# A nanobody against a Roseomonas cytosolic protein

A phenylalanine on a strand near the target's N terminus offered a binder two kinds of grip: a backbone to hydrogen-bond with and an aromatic ring to cover. The target was a cytosolic protein from Roseomonas, possibly a single domain of it, and the binder was a 122-residue nanobody.

Target sequence: MSAVRCFLDLSTAHLSDEDRALLDACAGHDTGEVLCARTPYGWFVFASEERPEISDTLWGLFQAARGQGCEYLLFDRDAPMLEDFATFEWNA

Starting nanobody: QVQLVESGGGMVQPGGSLRLSCAASGFTSKYGFSSWVRRAPGKGPEWVSTIDDKGGTTYYADSVKGRFTISRDNAKNTLYLQMNSLKPEDTALYYCARMDRDSDDDKGEIHWGQGTQVTVSS

Folding the sequences together gives this model.
Amino acid sequence: MSAVRCFLDLSTAHLSDEDRALLDACAGHDTGEVLCARTPYGWFVFASEERPEISDTLWGLFQAARGQGCEYLLFDRDAPMLEDFATFEWNA
Amino acid sequence: QVQLVESGGGMVQPGGSLRLSCAASGFTSKYGFSSWVRRAPGKGPEWVSTIDDKGGTTYYADSVKGRFTISRDNAKNTLYLQMNSLKPEDTALYYCARMDRDSDDDKGEIHWGQGTQVTVSS
């Protein structure tokens, strides 16, 4: 029997340049501040219960995922934006 | 009844090769990603490779790039990891994971297999 966990699926627009740089630095490493992986169109991120050294915005998203019973976030360019959370201007 | 079953692990000498398989059953979704994740003794999990469900786009952790190849056979619903030039540092329990997205929902499900042990030792 396979274990099942949930993830919140949301747009990369919710990540600032600083958040993206942090996730890239942590991706694929077992010792990073944030446990995450690079995916083809974004990042798959473990929403830790204890706050790591991350932005207020990213921490708010961790808490939102946990509040919905999700242990993970998938930030994906093709996913929708969440109404109640900040977005960051890129190439719009 | 979603199931992911890994196989192909074992003991091998440094420089050797192994091919891991992950057979999936019970999935109705064809939208998402599949990954291999390893957990070495005394260390946290490491996502070593990810592939989209169409098999066109791949990502590899720096620690395995050039040595490992992820692939899938959609007809057999099976994910593979070809591991070449194995090092002692590759010793770990290797899990397959499937991230199932739903285009009508902001929640997805990640499914995990039980893991298959790979031991690289002289």
């Amino acid at each position: 029997m396979s274990a099942v966990r949930c993830f919140l699926d949301l747009s990369t627009a919710h990540l600032s340049d600083e958040d993206r740089a942090l996730l890239d630095a942590c991706a694929g490493h077992d010792t990073g501040e944030v446990l995450c992986a690079r995916t083809p169109y974004g990042w798959f991120v473990f929403a830790s219960e204890e706050r790591p050294e991350i932005s207020d915005t990213l921490w708010g998203l961790f808490q939102a995922a946990r509040g919905q019973g999700c242990e993970y976030l998938l930030f994906d360019r093709d996913a929708p934006m969440l109404e109640d959370f900040a977005t960051f201007e890129w190439n719009a | 009844q979603v199931q992911l079953v890994e196989s192909g692990g074992g003991m091998v000498q440094p420089g050797g090769s192994l091919r891991l398989s992950c057979a999936a059953s019970g999935f109705t979704s064809k939208y998402g990603f599949s990954s291999w994740v390893r957990r070495a003794p005394g260390k946290g999990p490491e996502w070593v490779s990810t592939i989209d469900d169409k098999g066109g786009t791949t990502y590899y952790a720096d620690s395995v790039k050039g040595r490992f190849t992820i692939s899938r056979d959609n007809a057999k619903n099976t994910l593979y990891l070809q591991m070449n030039s194995l090092k002692p540092e590759d010793t770990a329990l290797y899990y397959c994971a499937r991230m199932d997205r739903d285009s009508d929902d902001d929640k997805g499900e990640i499914h995990w297999g039980q893991g298959t042990q790979v031991t690289v030792s002289s």

All structures and outcomes were computed rather than measured, with each variant judged by how a structure prediction model scored its interface. Numbering runs sequentially along each chain and follows no antibody scheme.

At the start, the binder's CDR3 loop lay along that strand, with Asp106, Gly108, Ile110 and framework Trp112 making backbone hydrogen bonds to target Asp9, Phe7, Arg5 and Ala3, respectively. Binder Met99 covered target Phe7 and Phe44, while binder Arg101 formed salt bridges with target Asp9 and Asp76. CDR1 and CDR2 gathered around target Pro40. Every mutation below was made in the binder, and each variant was compared with its parent, the best design up to that point.

## The Pro40 loop and the Phe7 strand

T50W/M99L improved the modelled interface. In CDR2, Thr50 had only grazed target Arg38, whereas tryptophan hydrogen-bonded to that residue's backbone and lay against target Thr39, Pro40 and Phe44. Leu99 kept methionine's partners and added target Leu74, and binder Asp52 and Thr57 gained hydrogen bonds to target Tyr41. Both mutations plausibly covered more nonpolar surface, though their shares could not be separated. This variant became the parent.

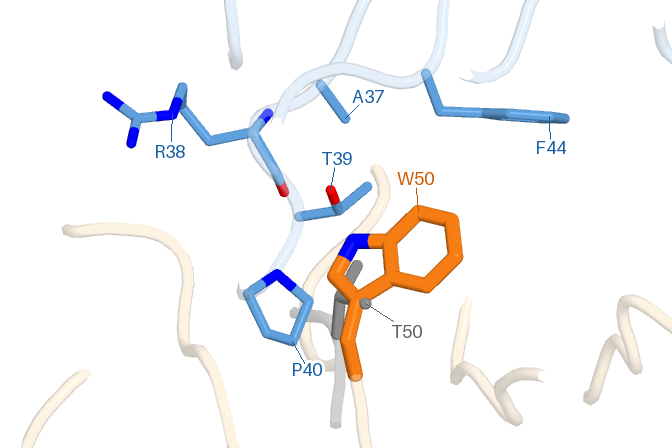
T50W beside target Arg38, Thr39, Pro40 and Phe44, with the old side chain gray, the new one orange and target residues blue. Each close-up shows one of several predicted models, with close polar atoms joined by dashes; some don't hold up in repeat predictions, and the text doesn't count them.

W50L/D106Y/K107F/G108Y came out far behind in the prediction. The binder could not be placed reliably, so its new contacts were unknown. In the parent, Lys107 had hydrogen-bonded to the backbone of target Gln68, and Gly108 had paired with target Phe7. Crowding that pairing or removing Trp50 could each have been costly.

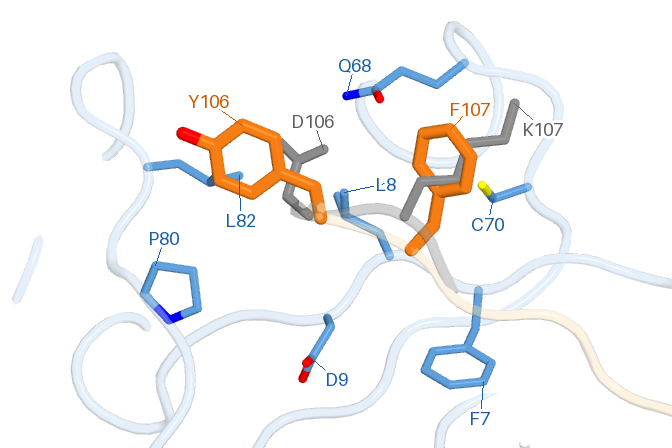
D106Y and K107F near target Leu8, Asp9, Gln68, Cys70 and Leu82.

The calculation strongly disfavored W50N/R101T. Asn50 preserved the hydrogen bond to target Arg38 but none of tryptophan's nonpolar contacts. Thr101 still touched target Phe7, yet, being short and neutral, lost the salt bridges to target Asp9 and Asp76. Shape fit and charge pairing probably suffered together.

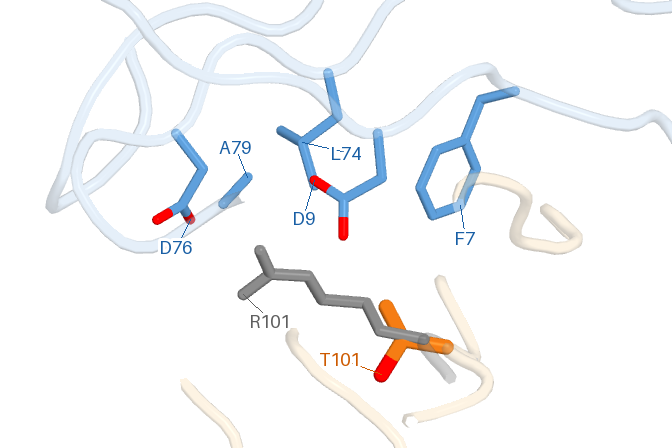
R101T with target Phe7, Asp9, Leu74 and Asp76.

D106E/H111W left the score about where it was. Glu106 retained aspartate's contacts and reached target Gln68 with a hydrogen bond, while Trp111 added target Ser2 to histidine's contact with target Val4. Extra contacts do not always help, perhaps because exposed groups are already well served by water. The parent was retained.

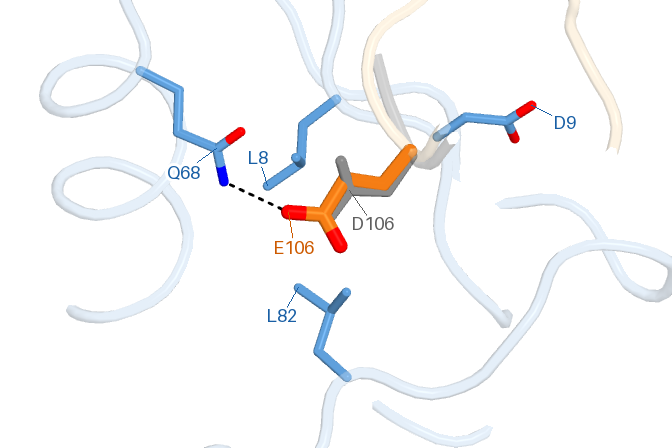
D106E among target Leu8, Asp9, Gln68 and Leu82.

## The nonpolar face around Phe7 and Phe44

With T57S/L99D, the modelled interaction became much weaker. Ser57 stayed against target Pro40 but lost threonine's hydrogen bond to target Tyr41. Asp99 kept only Phe7 of leucine's target partners, and binder Arg101 lost some of its close contacts too. A carboxylate is expensive to strip of water, which probably made it a poor match for this oily surface.

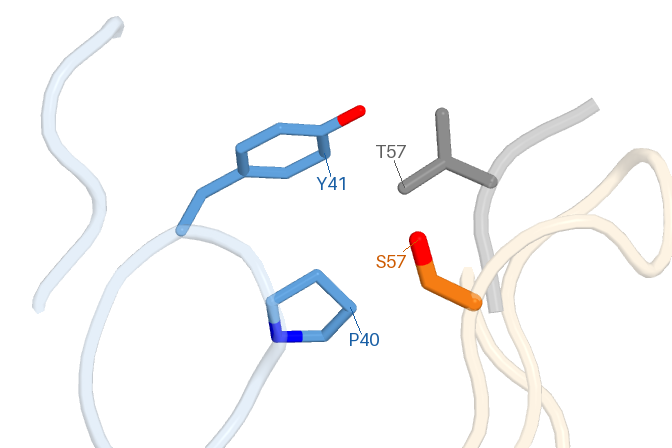
T57S next to target Pro40 and Tyr41.

D106S/E109S/I110V was roughly level with the parent and was not kept. The serines gave up contacts with target Leu8, Leu82 and Val4, and Val110 touched target Phe7 where isoleucine had touched Phe44. The backbone bonds to target Asp9 and Arg5 survived, suggesting that this stretch relied more on its main chain than on these side chains.

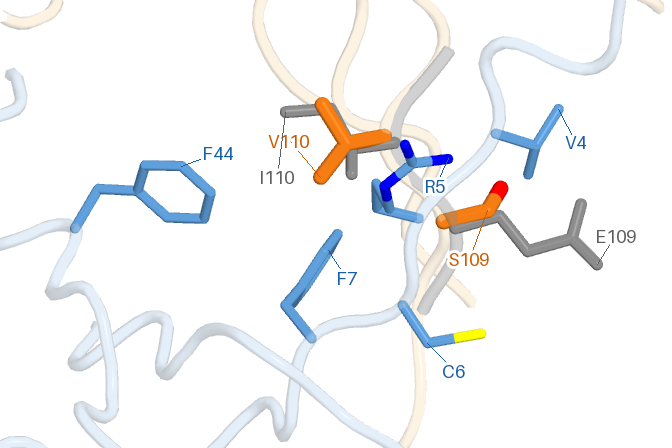
I110V and E109S alongside target Val4, Arg5, Phe7 and Phe44.

W50Y/D100G was markedly inferior by the score. Tyr50 met target Thr39 and Pro40 but missed Phe44 and the Arg38 backbone, and the CDR2 hydrogen bonds to target Tyr41 disappeared. A smaller aromatic ring apparently could not reproduce the indole's reach. Binder position 100 hardly met the target in either form, although glycine might have loosened CDR3.

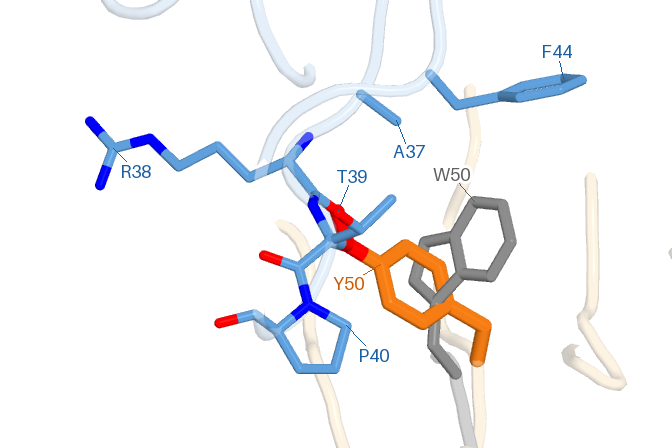
W50Y facing target Arg38, Thr39, Pro40 and Phe44.

Y59W/L99K made the modelled interface deteriorate sharply, and no trustworthy pose emerged. In the parent, Tyr59 had rested on target Arg38 and Pro40, and Leu99 on target Phe7, Phe44 and Leu74. Taken with L99D, this suggested that neither charge suited position 99, though a second mutation clouded each case.

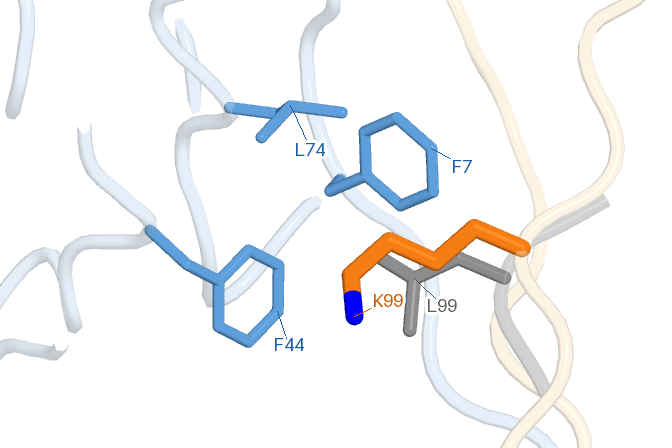
L99K with target Phe7, Phe44 and Leu74.

## Asp9 and the loop around Leu82

D106Y/H111I made no appreciable difference to the prediction. Tyr106 kept the backbone pairing with target Asp9, exchanged contact with target Leu8 for Pro80, and hydrogen-bonded to the backbone of target Met81. Ile111 largely let go of target Val4. These changes may have cancelled or mattered little, and the parent stayed.

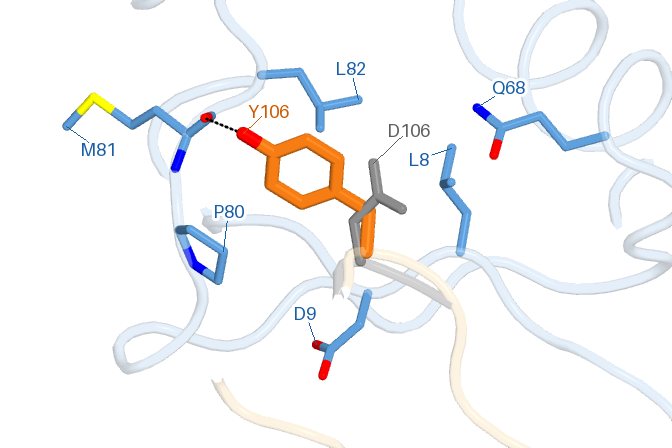
D106Y near target Asp9, Pro80, Met81 and Leu82.

F33N/Y59E/D106Y came out behind. In CDR1, Phe33 had covered target Pro40, Tyr41 and Leu74, whereas asparagine found no lasting partner. Glu59 lay along target Arg38 to Pro40, but binder Trp50 lost its hydrogen bond there. Tyr106 again reached target Pro80 and had been tolerated before, so suspicion fell on the other two mutations.

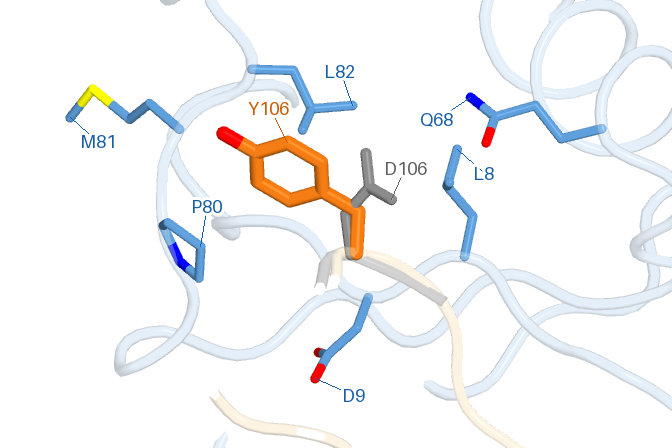
D106Y with target Leu8, Asp9, Pro80 and Leu82.

D100F/G108W was heavily disfavored by the calculation. No dependable complex was available for reading contacts. Asp100 had only brushed target Phe7, while Gly108 had bonded to its backbone. As with G108Y, a large ring may not have fitted where glycine allowed the strands to approach closely.

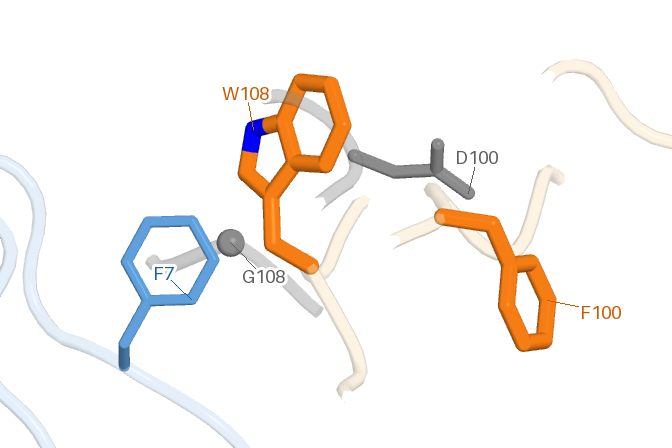
G108W and D100F around target Phe7.

F33L/D106H strengthened the modelled interaction. Leu33 remained on target Pro40 and Leu74 while releasing Tyr41. His106 kept the pairing with target Asp9, added a side-chain hydrogen bond to that residue's backbone, and traded target Leu8 for Pro80. The added bond offered a possible explanation, but neither mutation was tested alone. Both passed into the new parent.

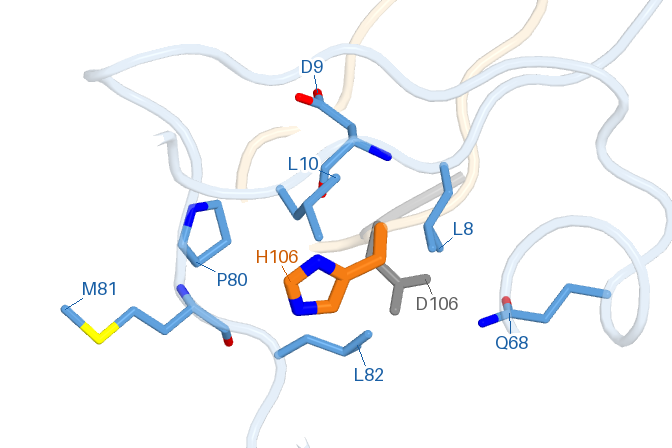
D106H beside target Leu8, Asp9, Pro80 and Leu82.

## The surface from Arg5 to Tyr41

W50T/I110V fell far behind this parent in the prediction. Thr50 touched only target Thr39, giving up Pro40, Phe44 and the Arg38 hydrogen bond. Val110 lost target Phe7 but held isoleucine's other partners. Since I110V had already appeared in a neutral variant, removal of the tryptophan was the likelier cause.

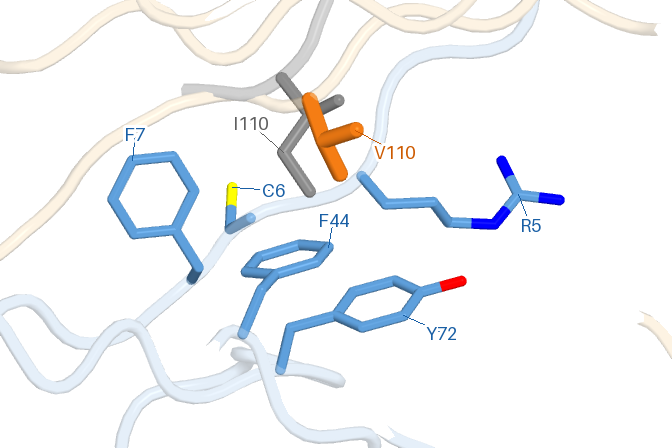
I110V among target Arg5, Phe7, Phe44 and Tyr72.

G32Y/G55D/D100V/E109A was superior by the score. Gly32 had made no consistent contact, but tyrosine reached target Tyr41, Leu74 and Asp76 and hydrogen-bonded to the aspartate. A ring tipped with a hydroxyl suits such a mixed surface. Binder Asp55, Val100 and Ala109 scarcely met the target, and Thr57 lost its bond to target Tyr41. Tyr32 was thus the most visible candidate for the gain, though indirect effects remained possible. All four mutations were carried forward.

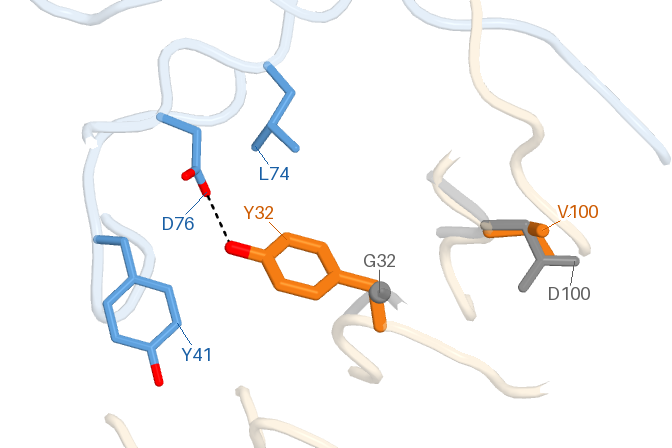
G32Y and D100V with target Tyr41, Leu74 and Asp76.

The modelled interaction weakened with W50T/L99F/H106G/I110V. Thr50 retained only target Pro40, and Gly106 kept its backbone bond while losing target Pro80 and Leu82. Phe99 met the same target rings as leucine had, and Val110 lost target Cys6 and Phe7. The larger residue at 99 apparently did not make up for trimming elsewhere.

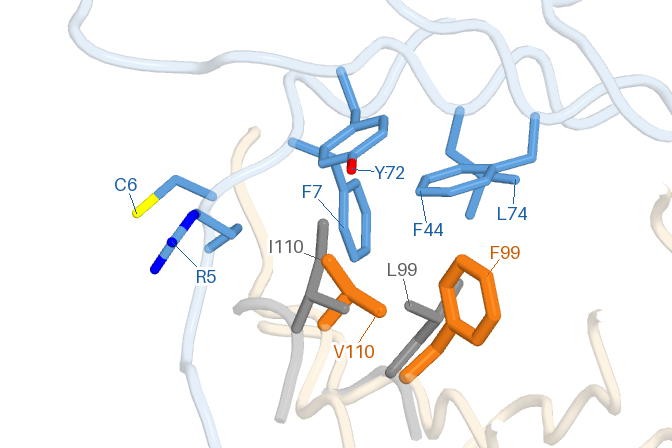
I110V and L99F near target Arg5, Phe7, Phe44 and Tyr72.

L33F/W50T, which restored two starting residues, was far inferior by the score. Leu33 had lain along target Thr39, Pro40 and Tyr41, but phenylalanine settled on target Leu74 and Asp76. Thr50 lacked the Arg38 bond and the Phe44 contact on the target. Both changes plausibly loosened the hold around the Pro40 loop.

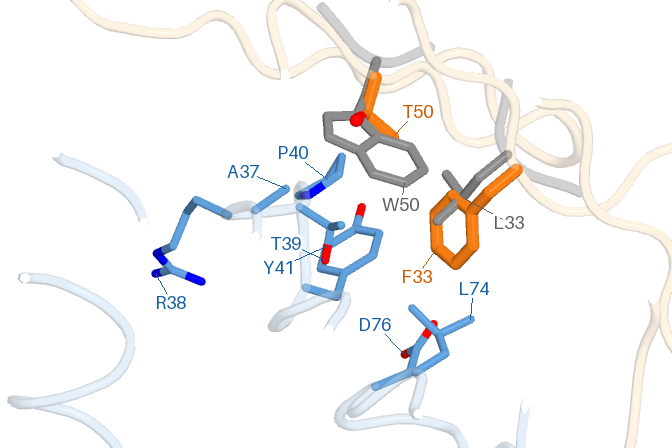
W50T and L33F with target Arg38, Pro40, Tyr41, Leu74 and Asp76.

Under Y32T/L33S/V100Y/I110L, the modelled interface deteriorated greatly. The small polar residues at 32 and 33 made no stable contact, Tyr100 remained peripheral, and Leu110 kept its backbone bond but lost partners including target Tyr72. The whole binder shifted, and Trp50 lost its hold on target Arg38 and Phe44. CDR1 may therefore have helped to position its neighbors.

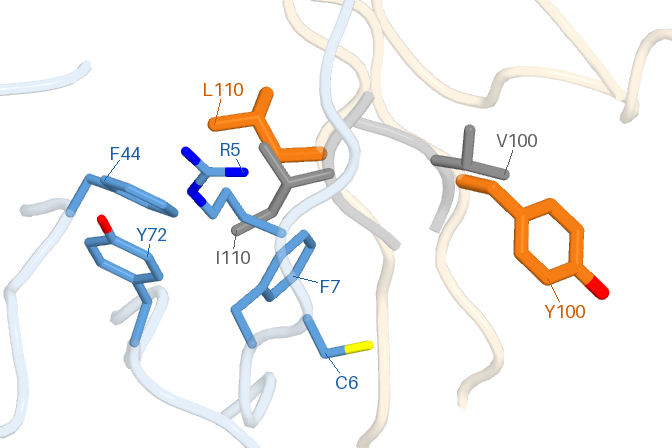
I110L and V100Y beside target Arg5, Phe7, Phe44 and Tyr72.

## The acidic pair, Asp9 and Asp76

Y59R/R101K/I110V came out ahead in the prediction and became the parent. Arg59 kept tyrosine's partners, added target Thr39 and hydrogen-bonded to the backbone of target Arg38, despite bringing like charges together. Lys101 preserved the salt bridges to target Asp9 and Asp76, and Val110 remained paired with target Arg5 while losing Cys6 and Phe7. The new bond may have outweighed the repulsion, but no single mutation could be credited.

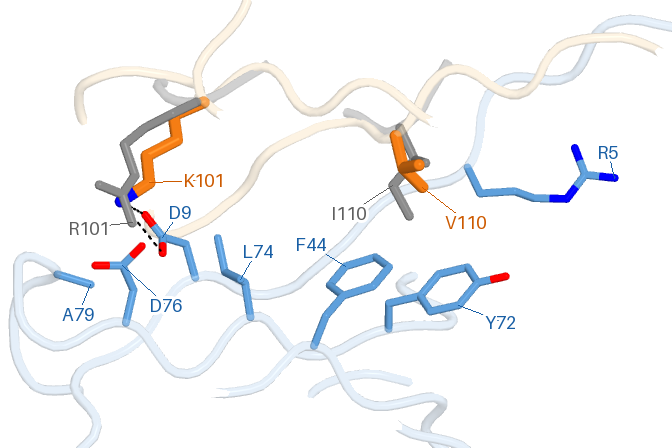
I110V and R101K with target Arg5, Asp9, Phe44 and Asp76.

The calculation disfavored L99F/K101R/K107L/A109S. Phe99 lost target Leu74, Leu107 lost the hydrogen bond to target Gln68, and Ser109 was as marginal as alanine. Arg101 bridged only to target Asp9, and binder Tyr32 also parted from target Asp76. Arginine had reached both aspartates in earlier parents, so its failure to do so here probably reflected its altered surroundings.

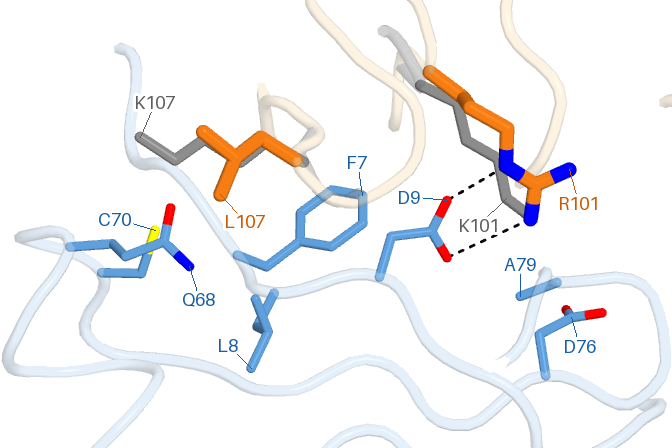
K101R and K107L near target Asp9, Gln68, Cys70 and Asp76.

## The interface as a whole

The best design was the Y59R/R101K/I110V variant, which was far superior to the starting nanobody by the score. In all, it carried G32Y/F33L/T50W/G55D/Y59R/M99L/D100V/R101K/D106H/E109A/I110V. Its interface was predicted with confidence, although real binding remained untested.

Final sequence: QVQLVESGGGMVQPGGSLRLSCAASGFTSKYYLSSWVRRAPGKGPEWVSWIDDKDGTTRYADSVKGRFTISRDNAKNTLYLQMNSLKPEDTALYYCARLVKDSDDHKGAVHWGQGTQVTVSS

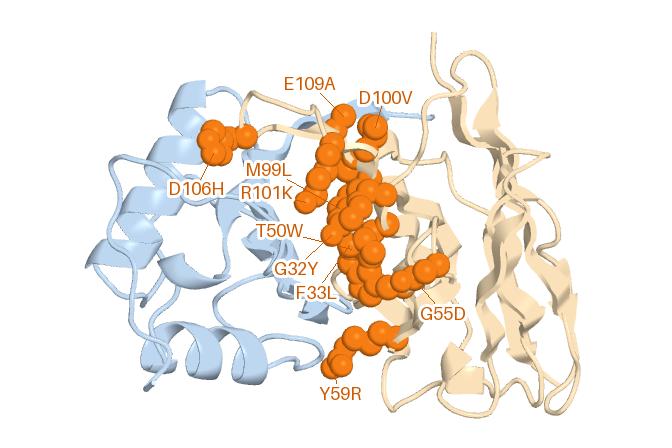
The whole final complex, with the target pale blue, the binder pale orange and side chains that differ from the start as orange spheres.

Because mutations always came in groups, the target's preferences had to be inferred. The predictions most consistently favored tryptophan at binder position 50, spanning target Pro40 and Phe44 while bonding to the Arg38 backbone. Around it, they favored binder Tyr32 reaching target Asp76, a nonpolar residue such as leucine at 33, and Arg59 along the target backbone. In CDR3, they favored leucine at 99 over target Phe7 and Phe44, and a positive charge at 101 for target Asp9 and Asp76.

The favored designs also kept backbone pairing through binder positions 106, 108, 110 and 112, with glycine at 108 and isoleucine or valine at 110. Histidine was retained at 106, but that position, like 109 and 111, tolerated several side chains. The predictions went against variants that replaced Trp50, put a charge or phenylalanine at 99, made 33 small and polar, removed the charge at 101, or placed a bulky ring at 108.